# Pairing with a strand edge and helix face on a Nocardia Roadblock/LAMTOR2 protein

The edge of a β-sheet offers backbone hydrogen bonds to almost any passing strand, so recognizing one particular edge depends on the side chains around it. On this Roadblock/LAMTOR2 domain-containing protein from Nocardia, the edge lay beside a helix with a largely nonpolar face, and charged residues bordered both. A 65-residue minibinder had to cover the two surfaces while accommodating those charges. All structures and changes in binding described here came from computation, not experiment.

Target sequence: MVAWRETASDLAQSDLDGLLDEALTVAEQRLTEHGQLVPFGLVVDRKGTTQLITAEAAGATQSLALGTAAIGAMRSRIRAAALVVDVRLPDTGGDGVEVFLEHAEGIALTVLEPYRLEGENLSVSPLEASTAQRRIWR

Starting binder: SELKEDALIIIKALLPGSDIEEIVKEPHVSVLRAIKGDTTIPIKIYDYPKDGKPPFYKQLKIILQ

Folding the sequences together gives this model.
Amino acid sequence: MVAWRETASDLAQSDLDGLLDEALTVAEQRLTEHGQLVPFGLVVDRKGTTQLITAEAAGATQSLALGTAAIGAMRSRIRAAALVVDVRLPDTGGDGVEVFLEHAEGIALTVLEPYRLEGENLSVSPLEASTAQRRIWR
Amino acid sequence: SELKEDALIIIKALLPGSDIEEIVKEPHVSVLRAIKGDTTIPIKIYDYPKDGKPPFYKQLKIILQ
Repeated sequence: MVAWRETASDLAQSDLDGLLDEALTVAEQRLTEHGQLVPFGLVVDRKGTTQLITAEAAGATQSLALGTAAIGAMRSRIRAAALVVDVRLPDTGGDGVEVFLEHAEGIALTVLEPYRLEGENLSVSPLEASTAQRRIWR
Repeated sequence: SELKEDALIIIKALLPGSDIEEIVKEPHVSVLRAIKGDTTIPIKIYDYPKDGKPPFYKQLKIILQ
């Protein structure tokens, strides 16, 4: 996982670290407040401003597809993007927040935050990062 | 605004050739509606100053019915 940091520009590292922090903050807040997480996106525009992109369709899969298409349509106006979903973890039977991150410089990765929610009490486990295929800047 | 331009770009990609109208215009909230045949896509645009509400001061919300 450290390979992308060794080749990424300072700007790309800052953008992706910032997006990850904001994505997890929003996801954790929604889990705590609503007991569930629907898919959402975040983008960093060319001025460095983060915008929330929410796409609602008939279900989670369709909502993620719509959000991905919407973000892809604006790729020339943004420099980084995140797509955030709630996932079931087959190895443990638990849940996780999966954050897909992509930068216009050609970096794509997925970060998984395993979590357990008991009532309003959210506990999280260490993040697990992996490389991912590009979805926005191909 | 730049957010309205982003919304128009998204509409052009999702529903090319649609008719677009602004159905809500308030100080920090706009709603655009794209219509083509039986398909309607509203896009809500939230453009607050940094110290404003809600949780994110700049948002686009796309609703496919």

In the starting model, the binder's fourth strand paired with the backbone of target L52, T54 and E56, while its first helix lay along the target helix spanning L66 to R77. Each variant was made from the incumbent, the best design up to that point, and compared with it.

Variant 1. I10S and Q59Y altered both halves of the binder's interface: I10 had rested on target A70, and Q59 on target L52. Together they were predicted to diminish binding greatly, and the starting design remained the incumbent. Y59 still met L52, but S10 lay against target A69, and binder E2 traded its salt bridge with target K47 for one with R77. Serine probably covered the nonpolar helix face poorly, although its effect could not be separated from the tyrosine's.

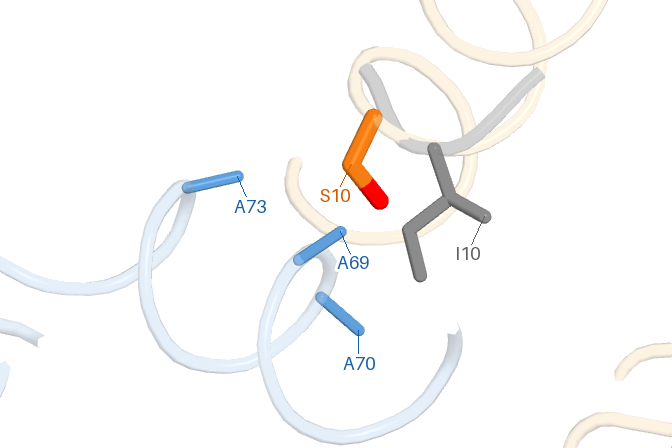
I10S near target A69, A70 and A73, with the old binder laid onto the new pose; the old side chain is gray, the new one orange and the target's residues blue. The close-ups each come from a single predicted structure, whose polar contacts are dashed; the discussion ignores those that don't recur across predictions.

Variant 2. The mutation I9T shrank a binder helix residue that had leaned on target A73 and R77. The predicted effect was positive, and this design became the incumbent. T9 only grazed A73. Target R77 gained a salt bridge with binder E2, while losing its backbone hydrogen bond with that residue and its salt bridge with binder E5. A smaller, more polar neighbor may have suited the arginine, but the contacts did not clearly explain the gain.

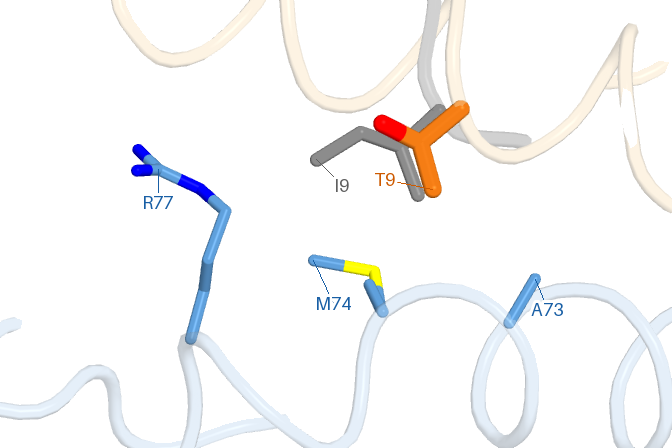
I9T with target A73, M74 and R77.

Variant 3. F56W enlarged a ring in a binder loop that sat on target V26, L42, T50 and L52. This was predicted to diminish binding, and it was dropped. W56 kept the three aliphatic partners, lost T50 and reached target E22. The patch apparently accepted an indole but fitted the smaller phenyl ring better.

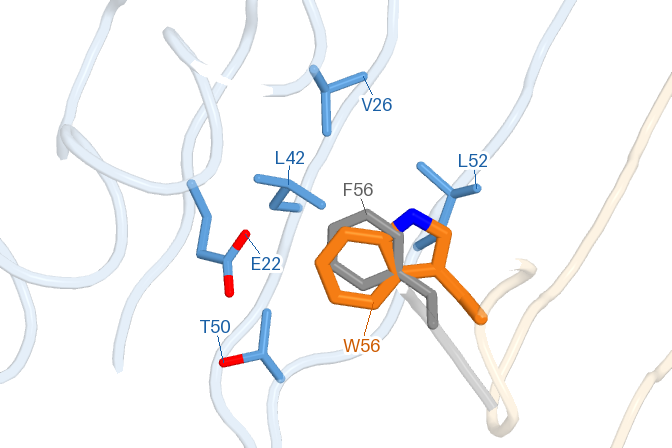
F56W among target E22, V26, L42, T50 and L52.

Variant 4. F56Y added a hydroxyl to the same ring, while Y57K replaced its neighbor in the binder, which had touched target T49. The predicted effect was strongly negative. Y56 formed a hydrogen bond to target E22 but lost T50, and K57 found no lasting partner. An exposed hydrogen bond competes with water and may have repaid little of the lost packing, though either mutation could have been responsible.

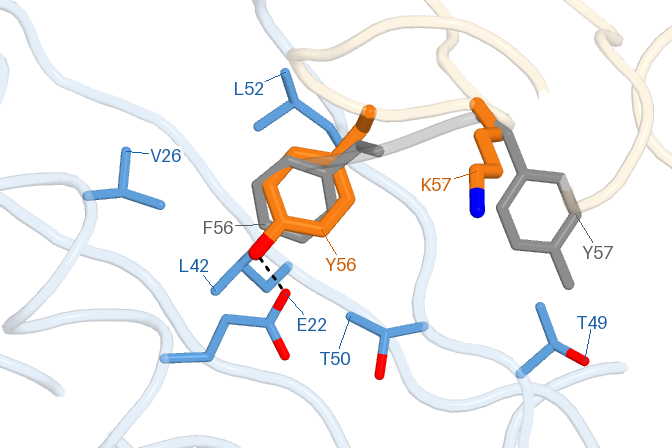
F56Y and Y57K with target E22, V26, L42, T49, T50 and L52.

Variant 5. Two binder leucines changed in L14I and L64R. L14 had contacted target L66, while L64 had paired with the backbone of target E56 and rested on A57. Binding was predicted to diminish sharply. No reliable bound arrangement emerged, so new contacts could not be assigned. β-Branching in the helix or a charge at the strand's end might each have disturbed the fit.

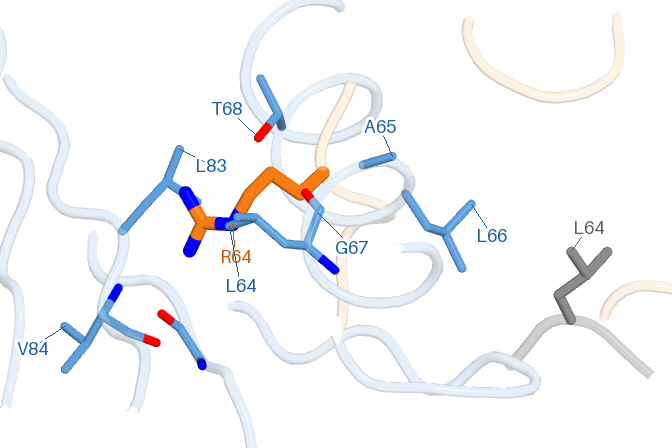
L64R, with the variant laid onto the earlier design's pose, near target residues including L64, A65, L66 and G67.

Variant 6. D6E lengthened a binder acid that had lain against target M74 and formed a salt bridge with R77. It came with K61L, at a binder strand position that only brushed target T54 and E56. The pair had a large negative predicted effect. L61 packed against both those residues, and E6 hydrogen-bonded to target Q51, but neither E6 nor binder E2 held a salt bridge with R77. The longer side chain may have upset the polar network there, although removing a lysine near E56 could also have mattered.

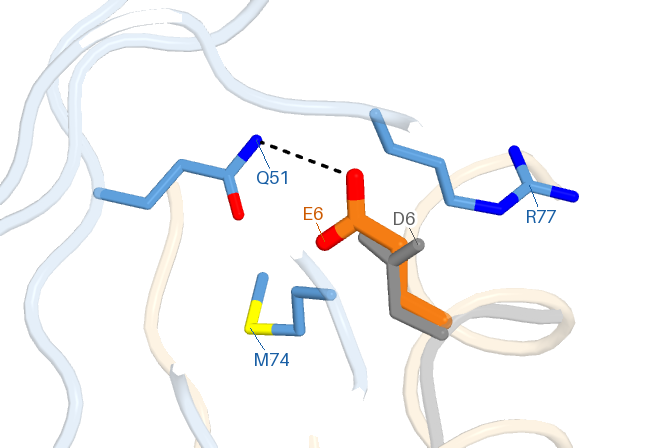
D6E with target Q51, M74 and R77.

Variant 7. K12R exchanged one positive side chain for another at a binder helix position with no persistent target contact. The mutation was predicted to diminish binding and was not kept. R12 likewise stayed clear of the target, so direct contacts offered no explanation.

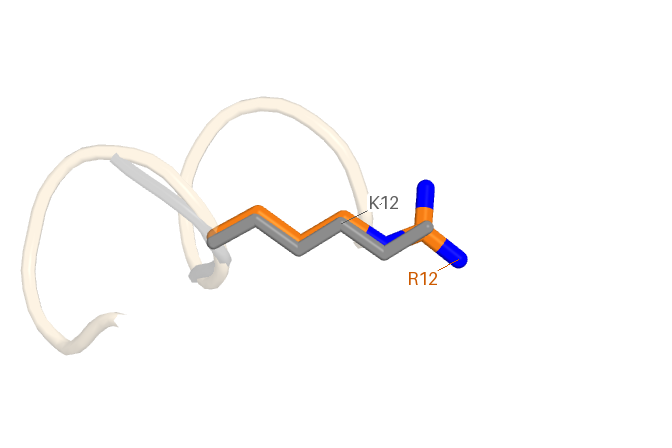
K12R, with no target residue close enough to be drawn.

Variant 8. L3Y and I10Y put two tyrosines on the binder's first helix, where L3 had grazed target Q51 and I10 had covered target A70. A steep fall in binding was predicted, and the complex could not be modelled with confidence. The rings may have been too bulky for the space between the helices. Serine and tyrosine at position 10 had now both fared badly, but each alongside another mutation.

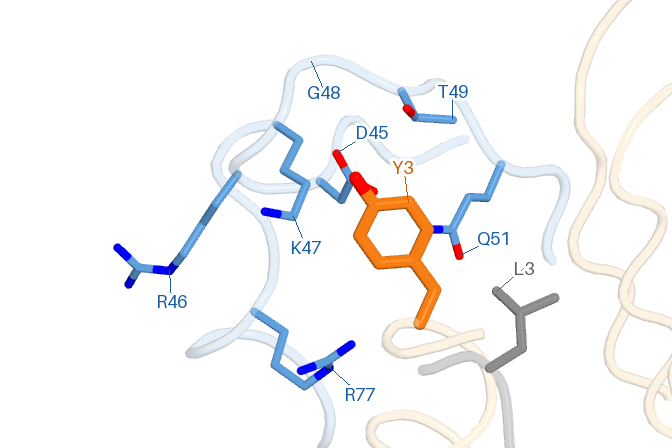
L3Y, with the variant laid onto the earlier design's pose, near target D45, K47, T49, Q51 and R77.

Variant 9. I62L moved a single methyl branch. Binder I62 had made backbone hydrogen bonds with target T54 and E56 while its side chain met target L66. The predicted effect was severely negative, with no dependable docking. Since size and hydrophobicity hardly changed, shape was the likely cause: β-branched isoleucine favors an extended strand and fills space differently from leucine.

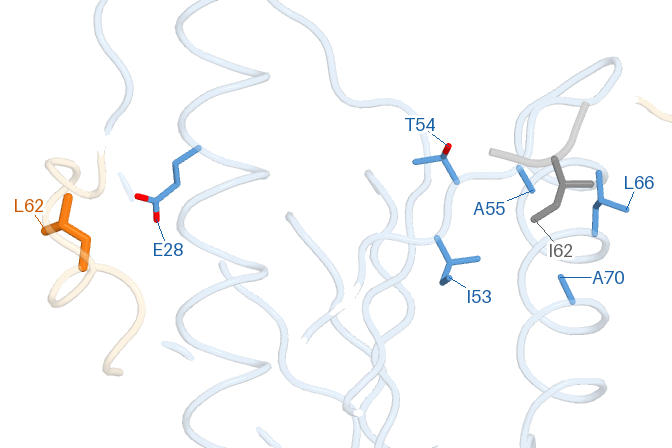
I62L, with the variant laid onto the earlier design's pose, near target I53, T54, A55, L66 and A70.

Variant 10. I62F placed a ring at the same binder position, again replacing the side chain that met target L66. It too was predicted to diminish binding, though less drastically. F62 preserved both backbone pairings but contacted target A55 instead of L66. Phenylalanine is generally more at home in strands than leucine, which may have saved the pairing without reproducing isoleucine's fit against the target helix.

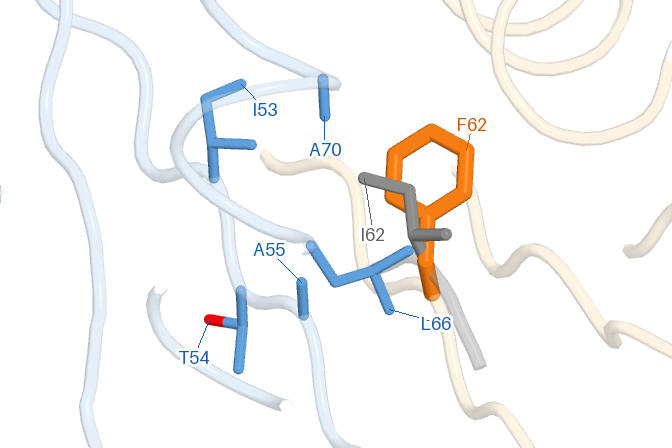
I62F with target I53, T54, A55, L66 and A70.

Variant 11. E2N neutralized a binder residue with mixed surroundings, salt-bridged to target R77 yet close to the like charge of target D45. On balance, the predicted effect was negative. N2 made no stable target contact, and at the far end of the interface binder L64 lost touch with target A57. The attraction to R77 had probably outweighed the repulsion from D45.

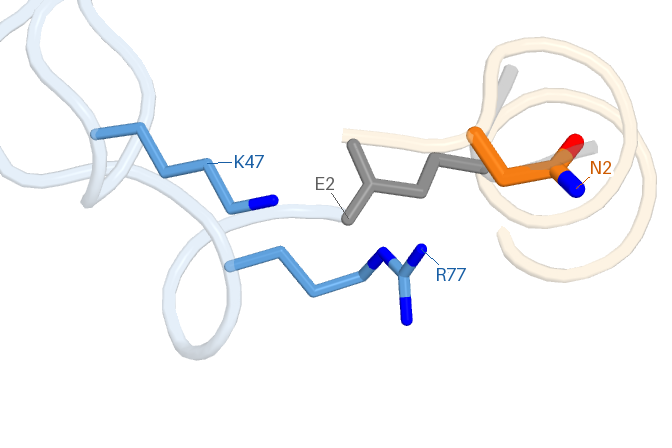
E2N with target K47 and R77.

Variant 12. F56L and L60F swapped two of the binder's hydrophobic side chains. F56 had covered the patch around target V26 and L42, while L60 had paired with target L52 and T54 and rested on I53. The swap was predicted to diminish binding markedly, and it left the binder's placement uncertain. Leucine may have underfilled the patch, or phenylalanine crowded the strand junction.

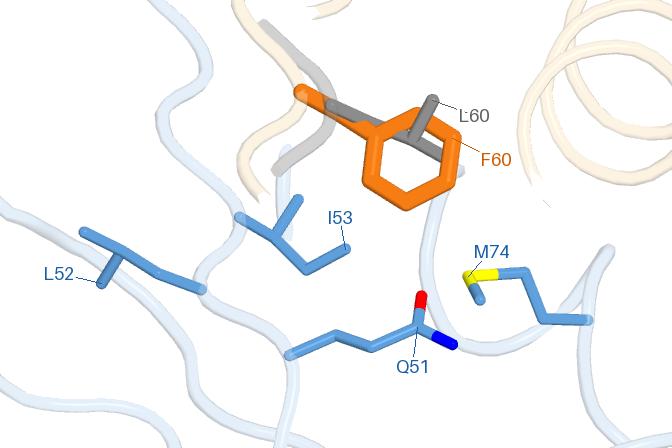
L60F with target Q51, L52, I53 and M74.

Variant 13. I62R and I63V changed adjacent residues of the binder strand, the first packed against target L66 and the second in faint contact with target E56. The predicted effect was again strongly negative, and no trustworthy complex resulted. A charge in place of nonpolar I62 was the likelier culprit, given that position's sensitivity, but I63V was never tested alone.

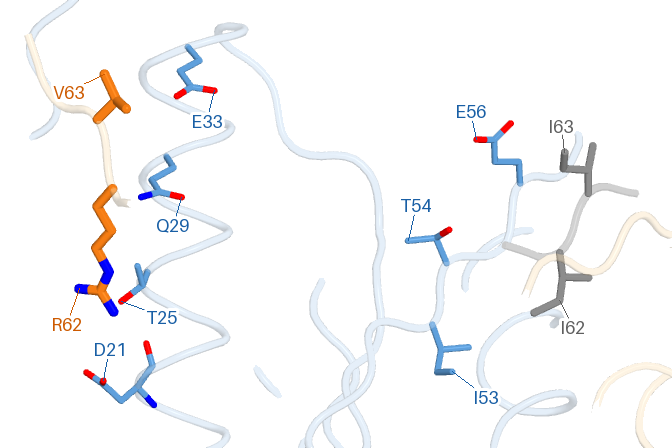
I62R and I63V, with the variant laid onto the earlier design's pose, near target residues including I53, T54 and E56.

Variant 14. L60Q put an amide on the binder strand where leucine had packed against target I53. This single mutation was predicted to diminish binding greatly, leaving no well-defined binding mode. Glutamine could in principle make the same backbone hydrogen bonds, which suggested that the pairing also relied on a well-fitted nonpolar side chain to shield it from water.

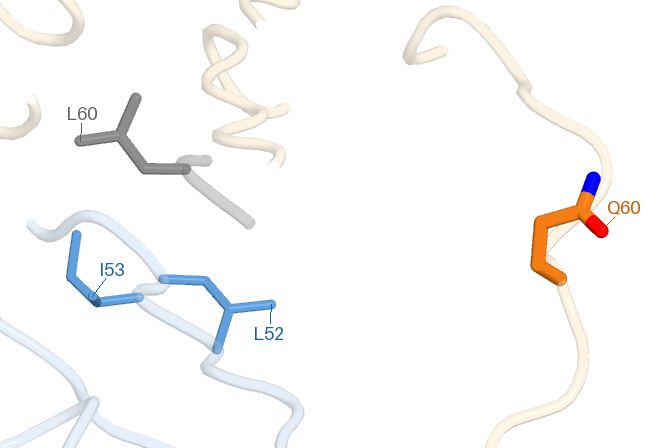
L60Q, with the variant laid onto the earlier design's pose, beside target L52 and I53.

Variant 15. D6W and K61Q removed two binder charges, the aspartate that engaged target M74 and R77 and the lysine that skimmed target T54 and E56. Their joint predicted effect was heavily negative. W6 spread over target V43, D45, Q51, I53, M74 and I78, and Q61 touched T54. However, R77 lost its salt bridges to binder positions 2 and 6, and binder K58 lost its backbone pairing with target L52. The indole may have gained surface by wedging the interface open, though K61Q could have contributed.

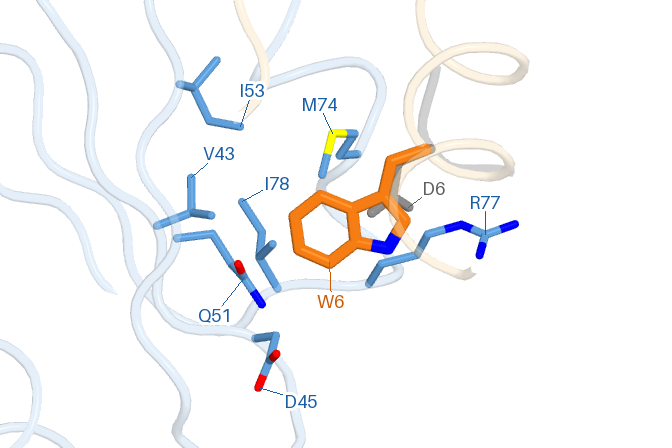
D6W among target V43, D45, Q51, I53, M74, R77 and I78.

Variant 16. D6N turned the binder aspartate beside target M74 and R77 into an amide, and P42Y replaced a proline in the binder's third strand that had no regular target contact. The combination was predicted to boost binding and became the incumbent. N6 hydrogen-bonded to both target Q51 and R77, stayed against M74 and left binder E2's salt bridge intact. Binder L3, T9 and I10 gained packing on target Q51, R77 and M74 respectively, while binder L14 left target L66. Asparagine probably suited the site because it kept aspartate's size while both donating and accepting hydrogen bonds. Y42 stayed off the target but might have helped the binder's fold, so neither mutation could take sole credit.

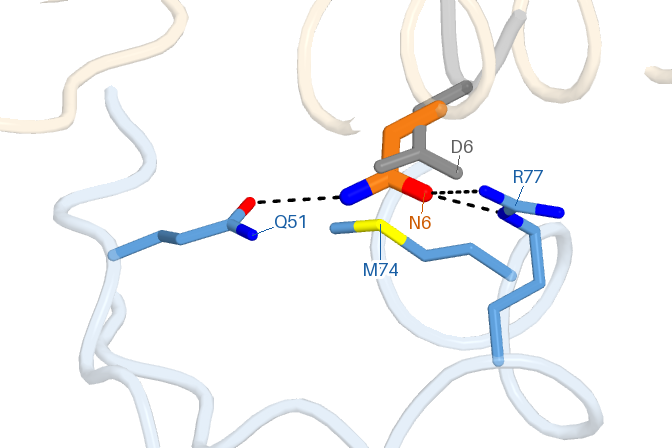
D6N with target Q51, M74 and R77.

Variant 16 was the best design overall. It carried D6N, I9T and P42Y, had a confidently modelled interface, and was predicted to bind far better than the starting design.

Final binder: SELKENALTIIKALLPGSDIEEIVKEPHVSVLRAIKGDTTIYIKIYDYPKDGKPPFYKQLKIILQ

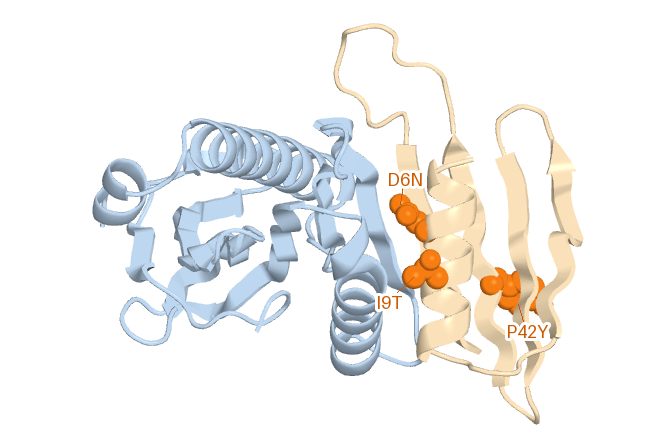
The whole final complex, with the target pale blue, the binder pale orange and the side chains that differ from the start shown as orange spheres.

The predictions favored a binder that paired its strand, through K58, L60, I62 and L64, with the backbone of target L52, T54 and E56. That strand needed closely fitted nonpolar side chains: leucine at 60 against target I53, and isoleucine at 62 against target L66 and A70. Phenylalanine at binder position 56 best covered target V26, L42, T50 and L52, and isoleucine at 10 appeared to suit target A70 and M74, on the weaker evidence of paired mutations. Around target R77, the preferred binder residues were polar: glutamate at 2, threonine at 9 and, as tested with P42Y, asparagine at 6, which also reached target Q51. The changes to avoid were polar substitution at 60, reshaping at 62, a larger ring at 56, loss of the charge at 2 and, less certainly, added length or bulk at 6.